The surface this nanobody covers is a run of β-strand, a neighbouring helix and the N-terminal tail of its target, an acylphosphatase from Gammaproteobacteria. Every structure and outcome described here is a computed prediction, with no affinity measurement behind it.

Target sequence: MNEQGPICYTGTVSGKVQGVFFRAEARENARRLGLTGWARNLRDGRVEFMVCGDRDPVETFVSWLHQGTPLSKVDEVRLTSAPYKQFSGFEILKDHD

Starting nanobody: QVQLVESGGGLVQAGGSLRLSCAASGRTDSILYIGWFRQAPGKEREIVGAINTLFDKTYYADSVRGRVTISRDYAQNTVYLQMNSLKPEDTAVYYCAAAGVFISGGGTSESYYDYWGQGTQVTVSS

Predicted structure:
Amino acid sequence: MNEQGPICYTGTVSGKVQGVFFRAEARENARRLGLTGWARNLRDGRVEFMVCGDRDPVETFVSWLHQGTPLSKVDEVRLTSAPYKQFSGFEILKDHD
Amino acid sequence: QVQLVESGGGLVQAGGSLRLSCAASGRTDSILYIGWFRQAPGKEREIVGAINTLFDKTYYADSVRGRVTISRDYAQNTVYLQMNSLKPEDTAVYYCAAAGVFISGGGTSESYYDYWGQGTQVTVSS
């Protein structure tokens, strides 16, 4: 509830979100907004992510997650705060086993 | 690991106003929702309103819409419930509650909240 420096959120996106360029678009949006972190596919069909940066750009990124890509169908975005961590950029990680 | 303490309750005449406070301590940086709930004698606990800290978006139950406002004091980790034009049916124990999970469309169900204050009594006399 405090206005503090850079923040991190981790979470998942459910729906038709794999095989529809979702992670690639997430990376592009994060780069455009100056955000760092990662995204990866989970075995259950969700996309998992971590996003870090200034509050307003992070809010814009989370808003985009609800929209997704033209080929996707986003059913739910779920996230929690995470301890801040420095990343050099926004990466697409290998699929989670 | 999050503690919530309500204050500001009391006796007020119908038509009056009252400001409730919810002071948060502990791991307050993990809070993504603060909700206000109330329970009148013999009734189920019901939502009054909520605020998510990610978008600062507020929700108000229809029964209080237009009469209450939720606001935040970031420096003191405190959320306020300003209640105006109070009615006898607003008499209840008021609770604040907190959740550390954001779900799109969430925040209105009491089962969503993990941390609860002890409550503060509001009594509105006619």

Residues are numbered sequentially along each chain, not by an antibody scheme. At the start, the binder's CDR3 runs along the target's strand from Glu76 to Thr80 and also reaches the target's helix at His66. Binder Leu32, in CDR1, rests on the target's Tyr9, Leu79 and Thr80. In CDR2, Leu54 meets the target's Tyr9 and Glu59, and Phe55 meets its Glu59 and Val62. Other binder residues, including some from the framework, touch the target's tail from Met1 to Glu3.

Each round mutates the working design, meaning the best one so far, and is judged against it.

## Round 1: position 57

Q: What does K57R, in CDR2, do to binding?

A: It is predicted to be deleterious. Binder Lys57 has no lasting contact with the target, and arginine keeps its positive charge, yet the variant cannot be placed on the target reliably. The contacts offer no explanation, and Lys57 stays.

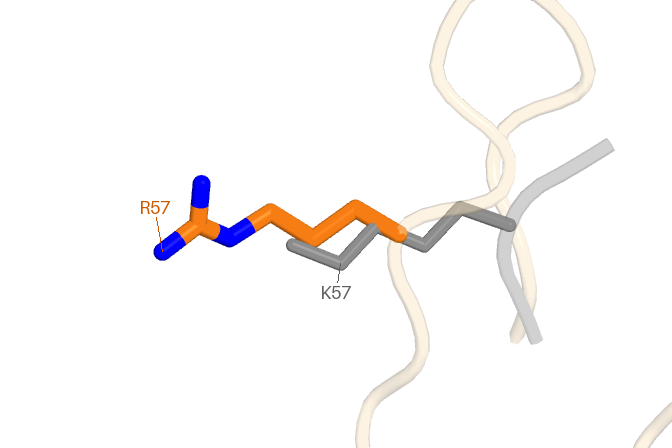
K57R has no target residue near enough to draw; in these close-ups the old side chain is gray, the new one orange and target residues blue. These views use one predicted model apiece and draw its polar contacts as dashes; a bond that most other predictions lack is treated as absent in the text.

## Round 2: position 101

Q: How does V101S, in CDR3, fare?

A: The mutation is predicted to impair binding. Binder Val101 lies against the target's Thr80, and with serine the modelled binding mode becomes uncertain. Serine is smaller and polar, so it probably cannot supply the nonpolar surface that valine offers the threonine. Valine is kept.

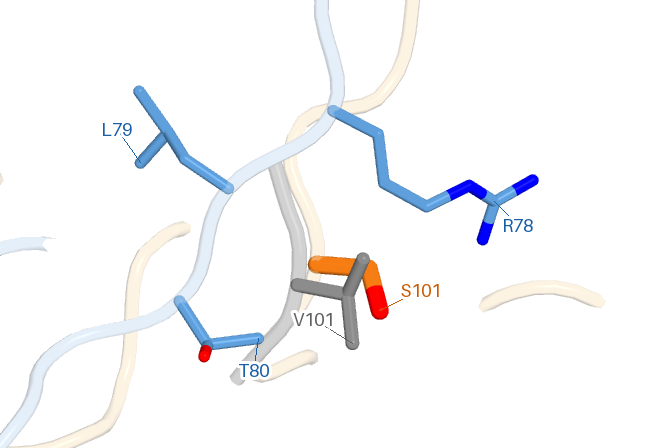
V101S, laid onto the earlier design's pose, with the target's Arg78, Leu79 and Thr80.

## Round 3: position 103

Q: What follows from I103T, further along CDR3?

A: Predicted binding is impaired. Binder Ile103 rests against the target's Glu76 and Arg78, whereas the threonine variant has no dependable placement. Although those target residues end in charges, their stems are hydrocarbon, and a nonpolar partner likely suits them better than a hydroxyl does. The working design is unchanged.

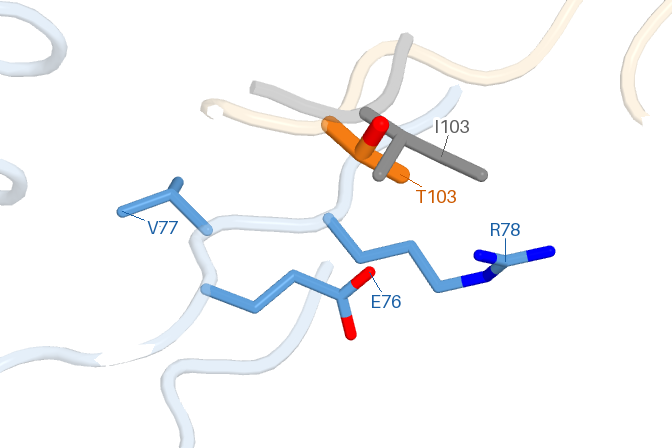
I103T beside the target's Glu76, Val77 and Arg78.

## Round 4: position 52

Q: What happens with N52D, in CDR2?

A: It is predicted to be strongly beneficial. The mutation replaces an amide with a negatively charged carboxylate of nearly the same shape, but neither residue holds a steady contact with the target. An effect on loop shape or overall charge is conceivable, though the contacts cannot tell us. Asp52 enters the working design.

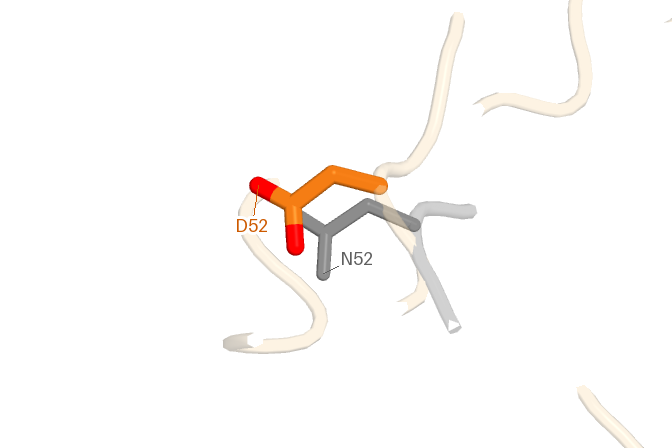
N52D, with no target residue close enough to be drawn.

## Round 5: position 30

Q: What is the effect of S30P, in CDR1?

A: The prediction is that it impairs binding. Binder Ser30 only grazes the target's Ser81, while proline settles against it, and the backbone of binder Gly100 gains a hydrogen bond to the target's Thr80. However, binder Val101 loses its contact with that threonine. The rigid proline may shift the loops in a way that costs more than it gains, and Ser30 remains.

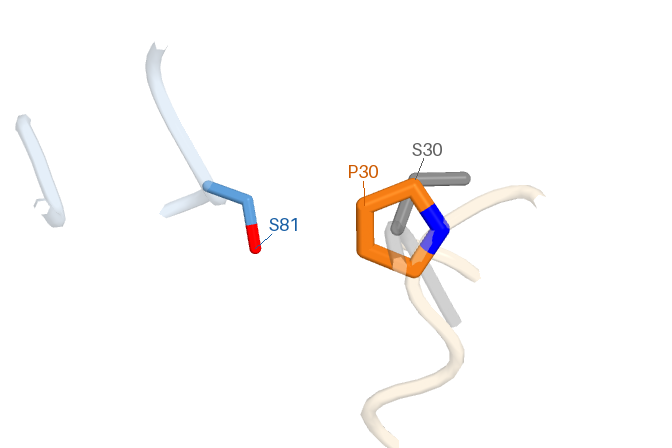
S30P next to the target's Ser81.

## Round 6: positions 32 and 54

Q: How does L32V+L54V, spanning CDR1 and CDR2, turn out?

A: The pair is predicted to be strongly deleterious. In the working design, both leucines lie on the target's Tyr9 and Leu79, and Leu32 also reaches its Thr80. With valines, no convincing complex emerges. The shorter side chains may fall short of this hydrophobic patch, but the damage cannot be assigned to either mutation alone. Both are dropped.

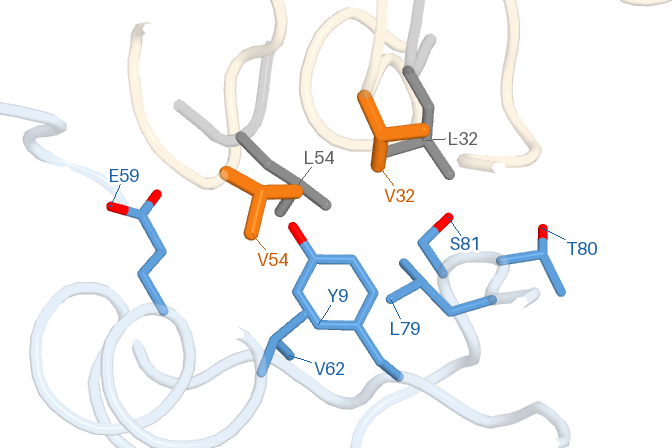
L32V+L54V with the target's Tyr9, Glu59, Val62, Leu79, Thr80 and Ser81.

## Round 7: position 102

Q: What does F102Y, in CDR3, bring?

A: This mutation is predicted to improve binding. Binder Phe102 sits against the target's His66 and Leu79, and its backbone hydrogen-bonds to that of Leu79. Tyrosine preserves all of this, touches the target's Val77 and adds a hydrogen bond to His66. The likely advantage is a hydroxyl that finds a polar partner while the ring stays in place. Tyr102 is carried forward.

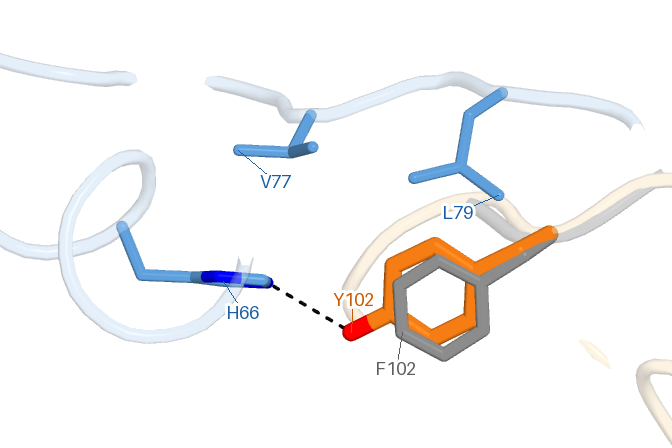
F102Y among the target's His66, Val77 and Leu79.

## Round 8: position 30

Q: What comes of S30K, in CDR1?

A: It is predicted to be neutral. Lysine, like serine, merely brushes the target's Ser81. Binder Ile31 and Asn77 pick up contact with the target's Met1, while binder Tyr102 loses touch with the target's Val77. Position 30 seems peripheral enough to accommodate a long, flexible, charged side chain, but the working design keeps serine.

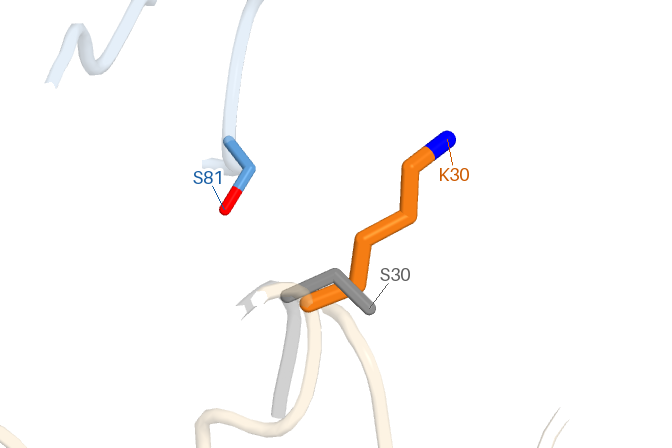
S30K alongside the target's Ser81.

## Round 9: positions 100 and 106

Q: How does G100I+G106L, within CDR3, compare?

A: Predicted binding is essentially unchanged. Binder Gly100 skims the target's Leu79, Thr80 and Ser81, and isoleucine makes similarly faint contact with Leu79 and Thr80. Position 106 has no stable target contact as glycine or as leucine. The added hydrophobic bulk appears to find little to cover, and neither mutation is adopted.

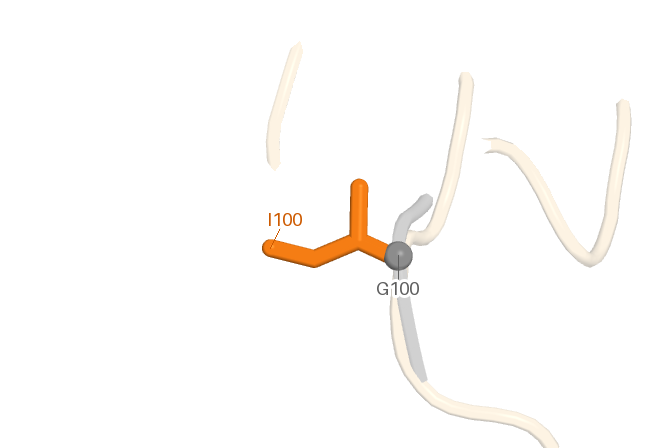
G100I, with no target residue near enough to be shown.

## Round 10: position 102

Q: What does Y102H do in CDR3?

A: It is predicted to impair binding severely. Histidine keeps the backbone hydrogen bond and the packing with the target's Leu79, but loses tyrosine's hold on the target's His66 and Val77. Binder Ser104 also loses its hydrogen bonds to the backbone of that valine.

Elsewhere, binder Phe55 leaves the target's His66 and gains contact with its Glu59. Binder Thr53 forms a backbone hydrogen bond to the target's Arg55, but binder Arg72 comes close to that same positive charge. The smaller, more polar ring apparently fails to bridge strand and helix, letting the binder shift. Tyrosine stays.

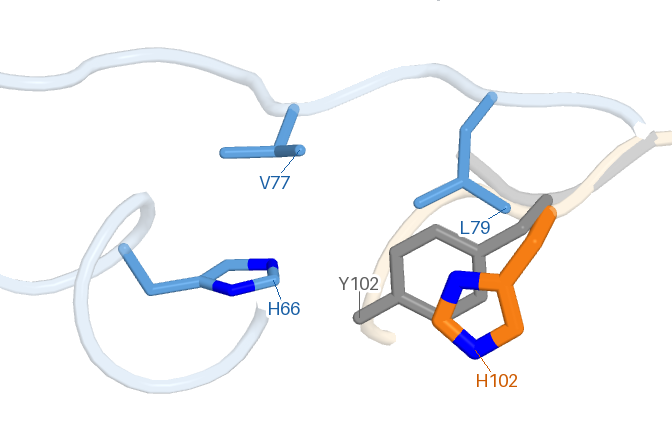
Y102H with the target's His66, Val77 and Leu79.

## Round 11: position 102

Q: And what of Y102E at the same site?

A: A strongly deleterious effect is predicted. Where binder Tyr102 spans the target's His66, Val77 and Leu79, glutamate leaves the complex without a well-defined arrangement. A carboxylate can in principle hydrogen-bond to histidine, but it lacks a broad ring and is probably costly to bury beside valine and leucine. The mutation is set aside.

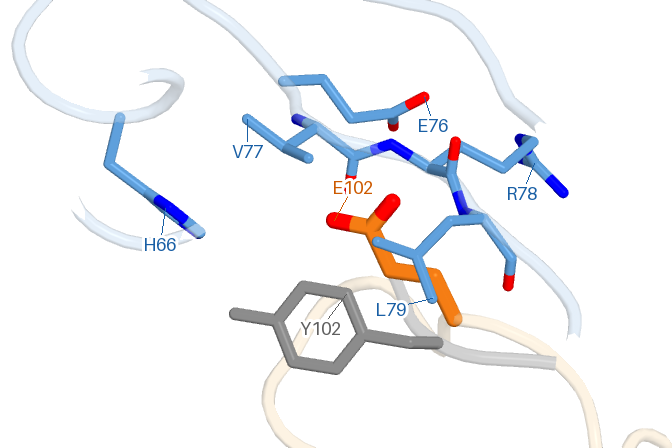
Y102E, overlaid on the earlier design's pose, with the target's His66 and Glu76 through Leu79.

## Round 12: positions 54 and 100

Q: What is the result of L54I+G100L, in CDR2 and CDR3?

A: Together they are predicted to be beneficial. Binder Ile54 covers the target's Tyr9 and Leu79, as leucine does. Binder Leu100 lightly touches the target's Leu79 and Thr80, and gives up glycine's faint contact with Ser81. These small differences do not account for the gain, and this round cannot divide the credit. Both mutations join the working design.

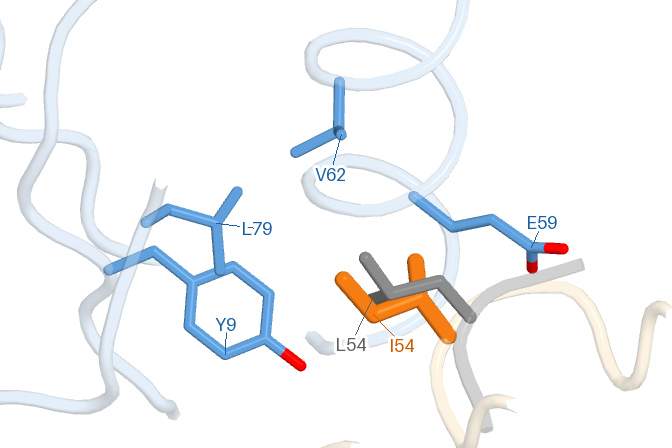
L54I with the target's Tyr9, Glu59, Val62 and Leu79.

## Round 13: position 28

Q: Where does T28L, in CDR1, leave binding?

A: The predicted effect is neutral. In this comparison, threonine and leucine alike have only glancing contact with the target's Met1 and Asn2. Chain ends are often mobile, so this one may offer a larger nonpolar side chain little to grip. Thr28 is retained.

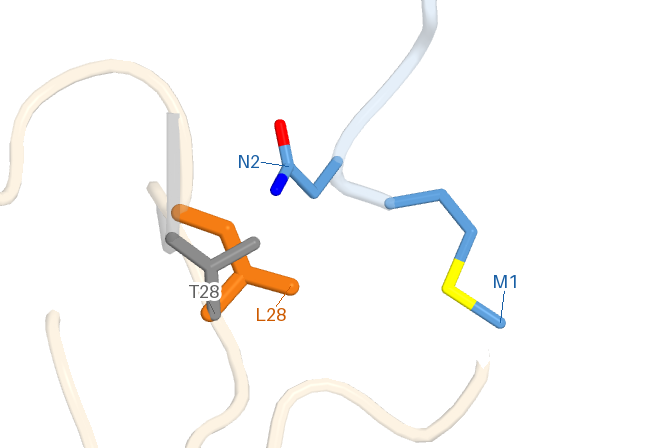
T28L near the target's Met1 and Asn2.

## Round 14: position 103

Q: How does I103V, in CDR3, perform?

A: It is predicted to make no real difference. Valine lies against the target's Glu76 and Arg78 just as isoleucine does. Both are nonpolar and branched at the β-carbon, a shape that suits an extended strand, so isoleucine's extra carbon seems dispensable. The working design continues with Ile103.

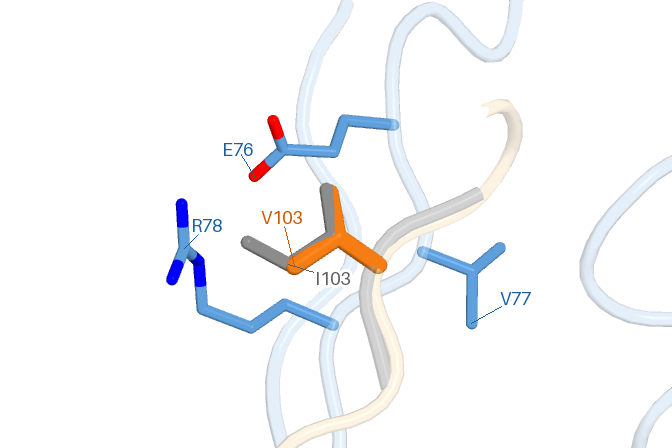
I103V against the target's Glu76, Val77 and Arg78.

## Round 15: positions 100 and 102

Q: What happens to binding with L100A+Y102D, both in CDR3?

A: The combination is predicted to impair it greatly. Binder Leu100 has only marginal contact with the target's Leu79 and Thr80, while Tyr102 engages its His66 and Leu79 closely. The variant cannot be positioned with any certainty. Given the glutamate result in round 11, aspartate is a plausible cause, but alanine may contribute too. Neither is kept.

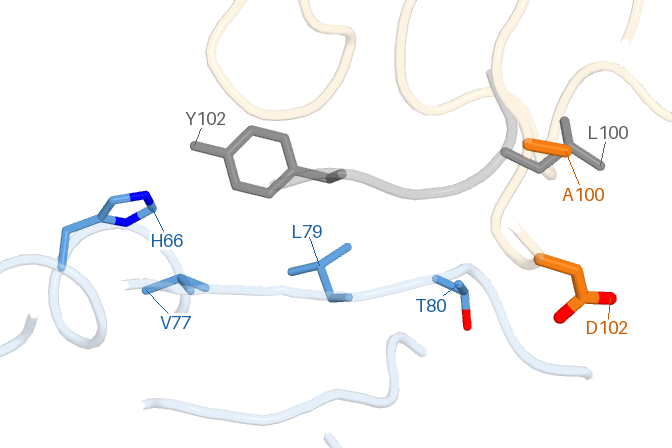
L100A+Y102D, placed on the earlier design's pose, with the target's His66, Val77, Leu79 and Thr80.

## Round 16: position 112

Q: What does Y112E, late in CDR3, change?

A: Binding is predicted to improve. Neither tyrosine nor glutamate makes a persistent target contact here, so the contacts leave the gain unexplained. Like N52D, the mutation adds negative charge without a direct partner, though that resemblance does not establish a mechanism. Glu112 becomes part of the working design.

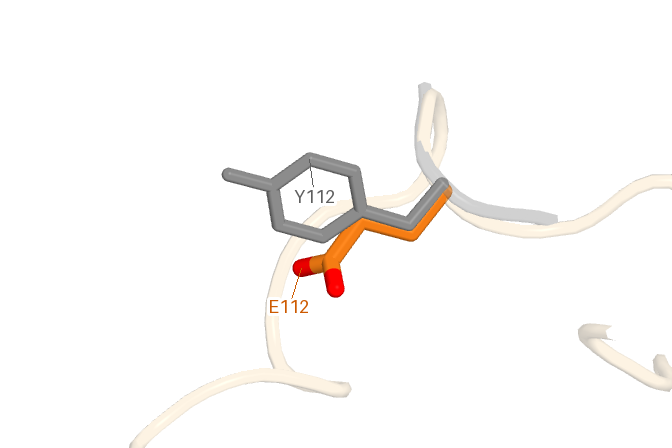
Y112E, with no target residue within drawing range.

## Round 17: position 103

Q: How does I103T fare in the present working design?

A: Here it is predicted to be strongly deleterious. Isoleucine rests on the target's Glu76 and Arg78, and threonine again leaves the binding mode unresolved. Round 14 makes this informative: threonine is almost the same size and shape as the tolerated valine, with a hydroxyl in place of a methyl. Polarity is therefore a likelier problem than size, and Ile103 stays.

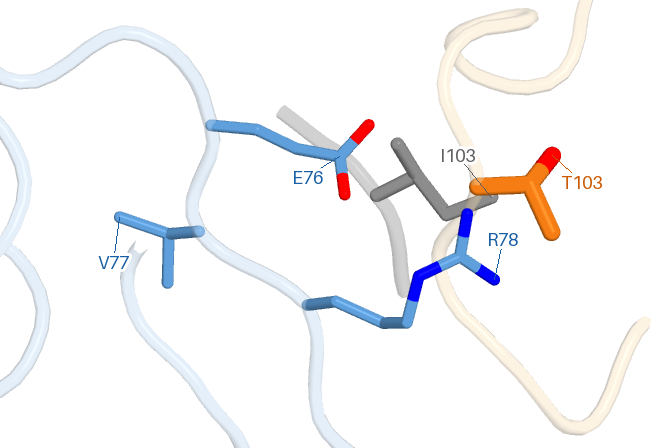
I103T, set onto the earlier design's pose, with the target's Glu76, Val77 and Arg78.

## Round 18: position 101

Q: What is the outcome of V101P, in CDR3?

A: It is predicted to impair binding substantially. Binder Val101 leans on the target's Thr80, but the proline variant finds no reliable fit. Proline restricts the backbone and may distort it just where the next binder residue, Tyr102, pairs with the target's Leu79. Taken with the serine result, this suggests a need for both nonpolar surface and a strand-friendly shape. Valine remains.

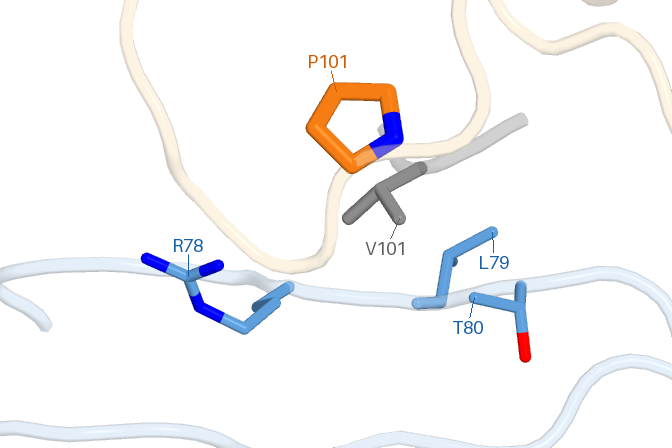
V101P, superposed on the earlier design's pose, with the target's Arg78, Leu79 and Thr80.

## Round 19: position 54

Q: What does I54L, restoring the original CDR2 residue, do?

A: The reversal is predicted to be neutral. Either side chain covers the target's Tyr9 and Leu79. Binder Ser30 gains a hydrogen bond to the target's Ser81 as the backbone of binder Asp29 loses one, and binder Thr28 and Ile34 lose their contacts with the target's Met1.

Because leucine and isoleucine appear interchangeable here, the gain in round 12 may owe more to G100L, although that mutation is never tried alone. Ile54 stays in the working design.

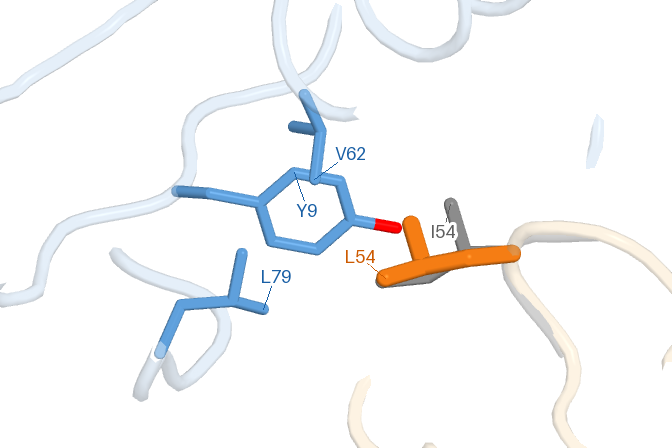
I54L with the target's Tyr9, Val62 and Leu79.

## The resulting design

The best design overall carries N52D+L54I+G100L+F102Y+Y112E. It is predicted to bind far better than the starting nanobody, and its interface is modelled with confidence.

Final nanobody: QVQLVESGGGLVQAGGSLRLSCAASGRTDSILYIGWFRQAPGKEREIVGAIDTIFDKTYYADSVRGRVTISRDYAQNTVYLQMNSLKPEDTAVYYCAAALVYISGGGTSESEYDYWGQGTQVTVSS

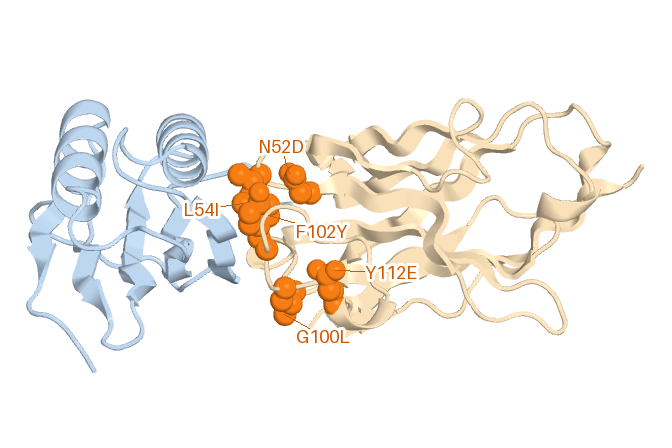
The whole final complex, with the target pale blue, the binder pale orange and the side chains that differ from the start as orange spheres.

## What this target wants

The predictions favor a CDR3 that pairs with the target's strand, backbone to backbone, through binder Tyr102 to target Leu79 and binder Ser104 to target Val77. Position 102 does best with a large aromatic ring, preferably tyrosine, which also hydrogen-bonds to the target's His66. On either side, the predictions favor nonpolar, β-branched residues: valine at 101 against the target's Thr80, and isoleucine or valine at 103 against its Glu76 and Arg78.

Beside the strand, the target's Tyr9 and Leu79 appear to want full-sized aliphatic cover, from leucine at binder position 32 and leucine or isoleucine at 54. Binder Phe55 lies along the target's helix and binder Arg72 forms a salt bridge with the target's Glu3, but neither is tested by mutation. Asp52 and Glu112 are favored despite having no steady target contact, and Leu100 is favored alongside Ile54. Leucine at 28 and lysine at 30 are tolerated without predicted benefit.

The predictions argue against histidine or an acidic residue at binder position 102, serine or proline at 101, threonine at 103, and shortening both 32 and 54 to valine. They also disfavor proline at 30 and, for reasons the contacts do not reveal, arginine at 57.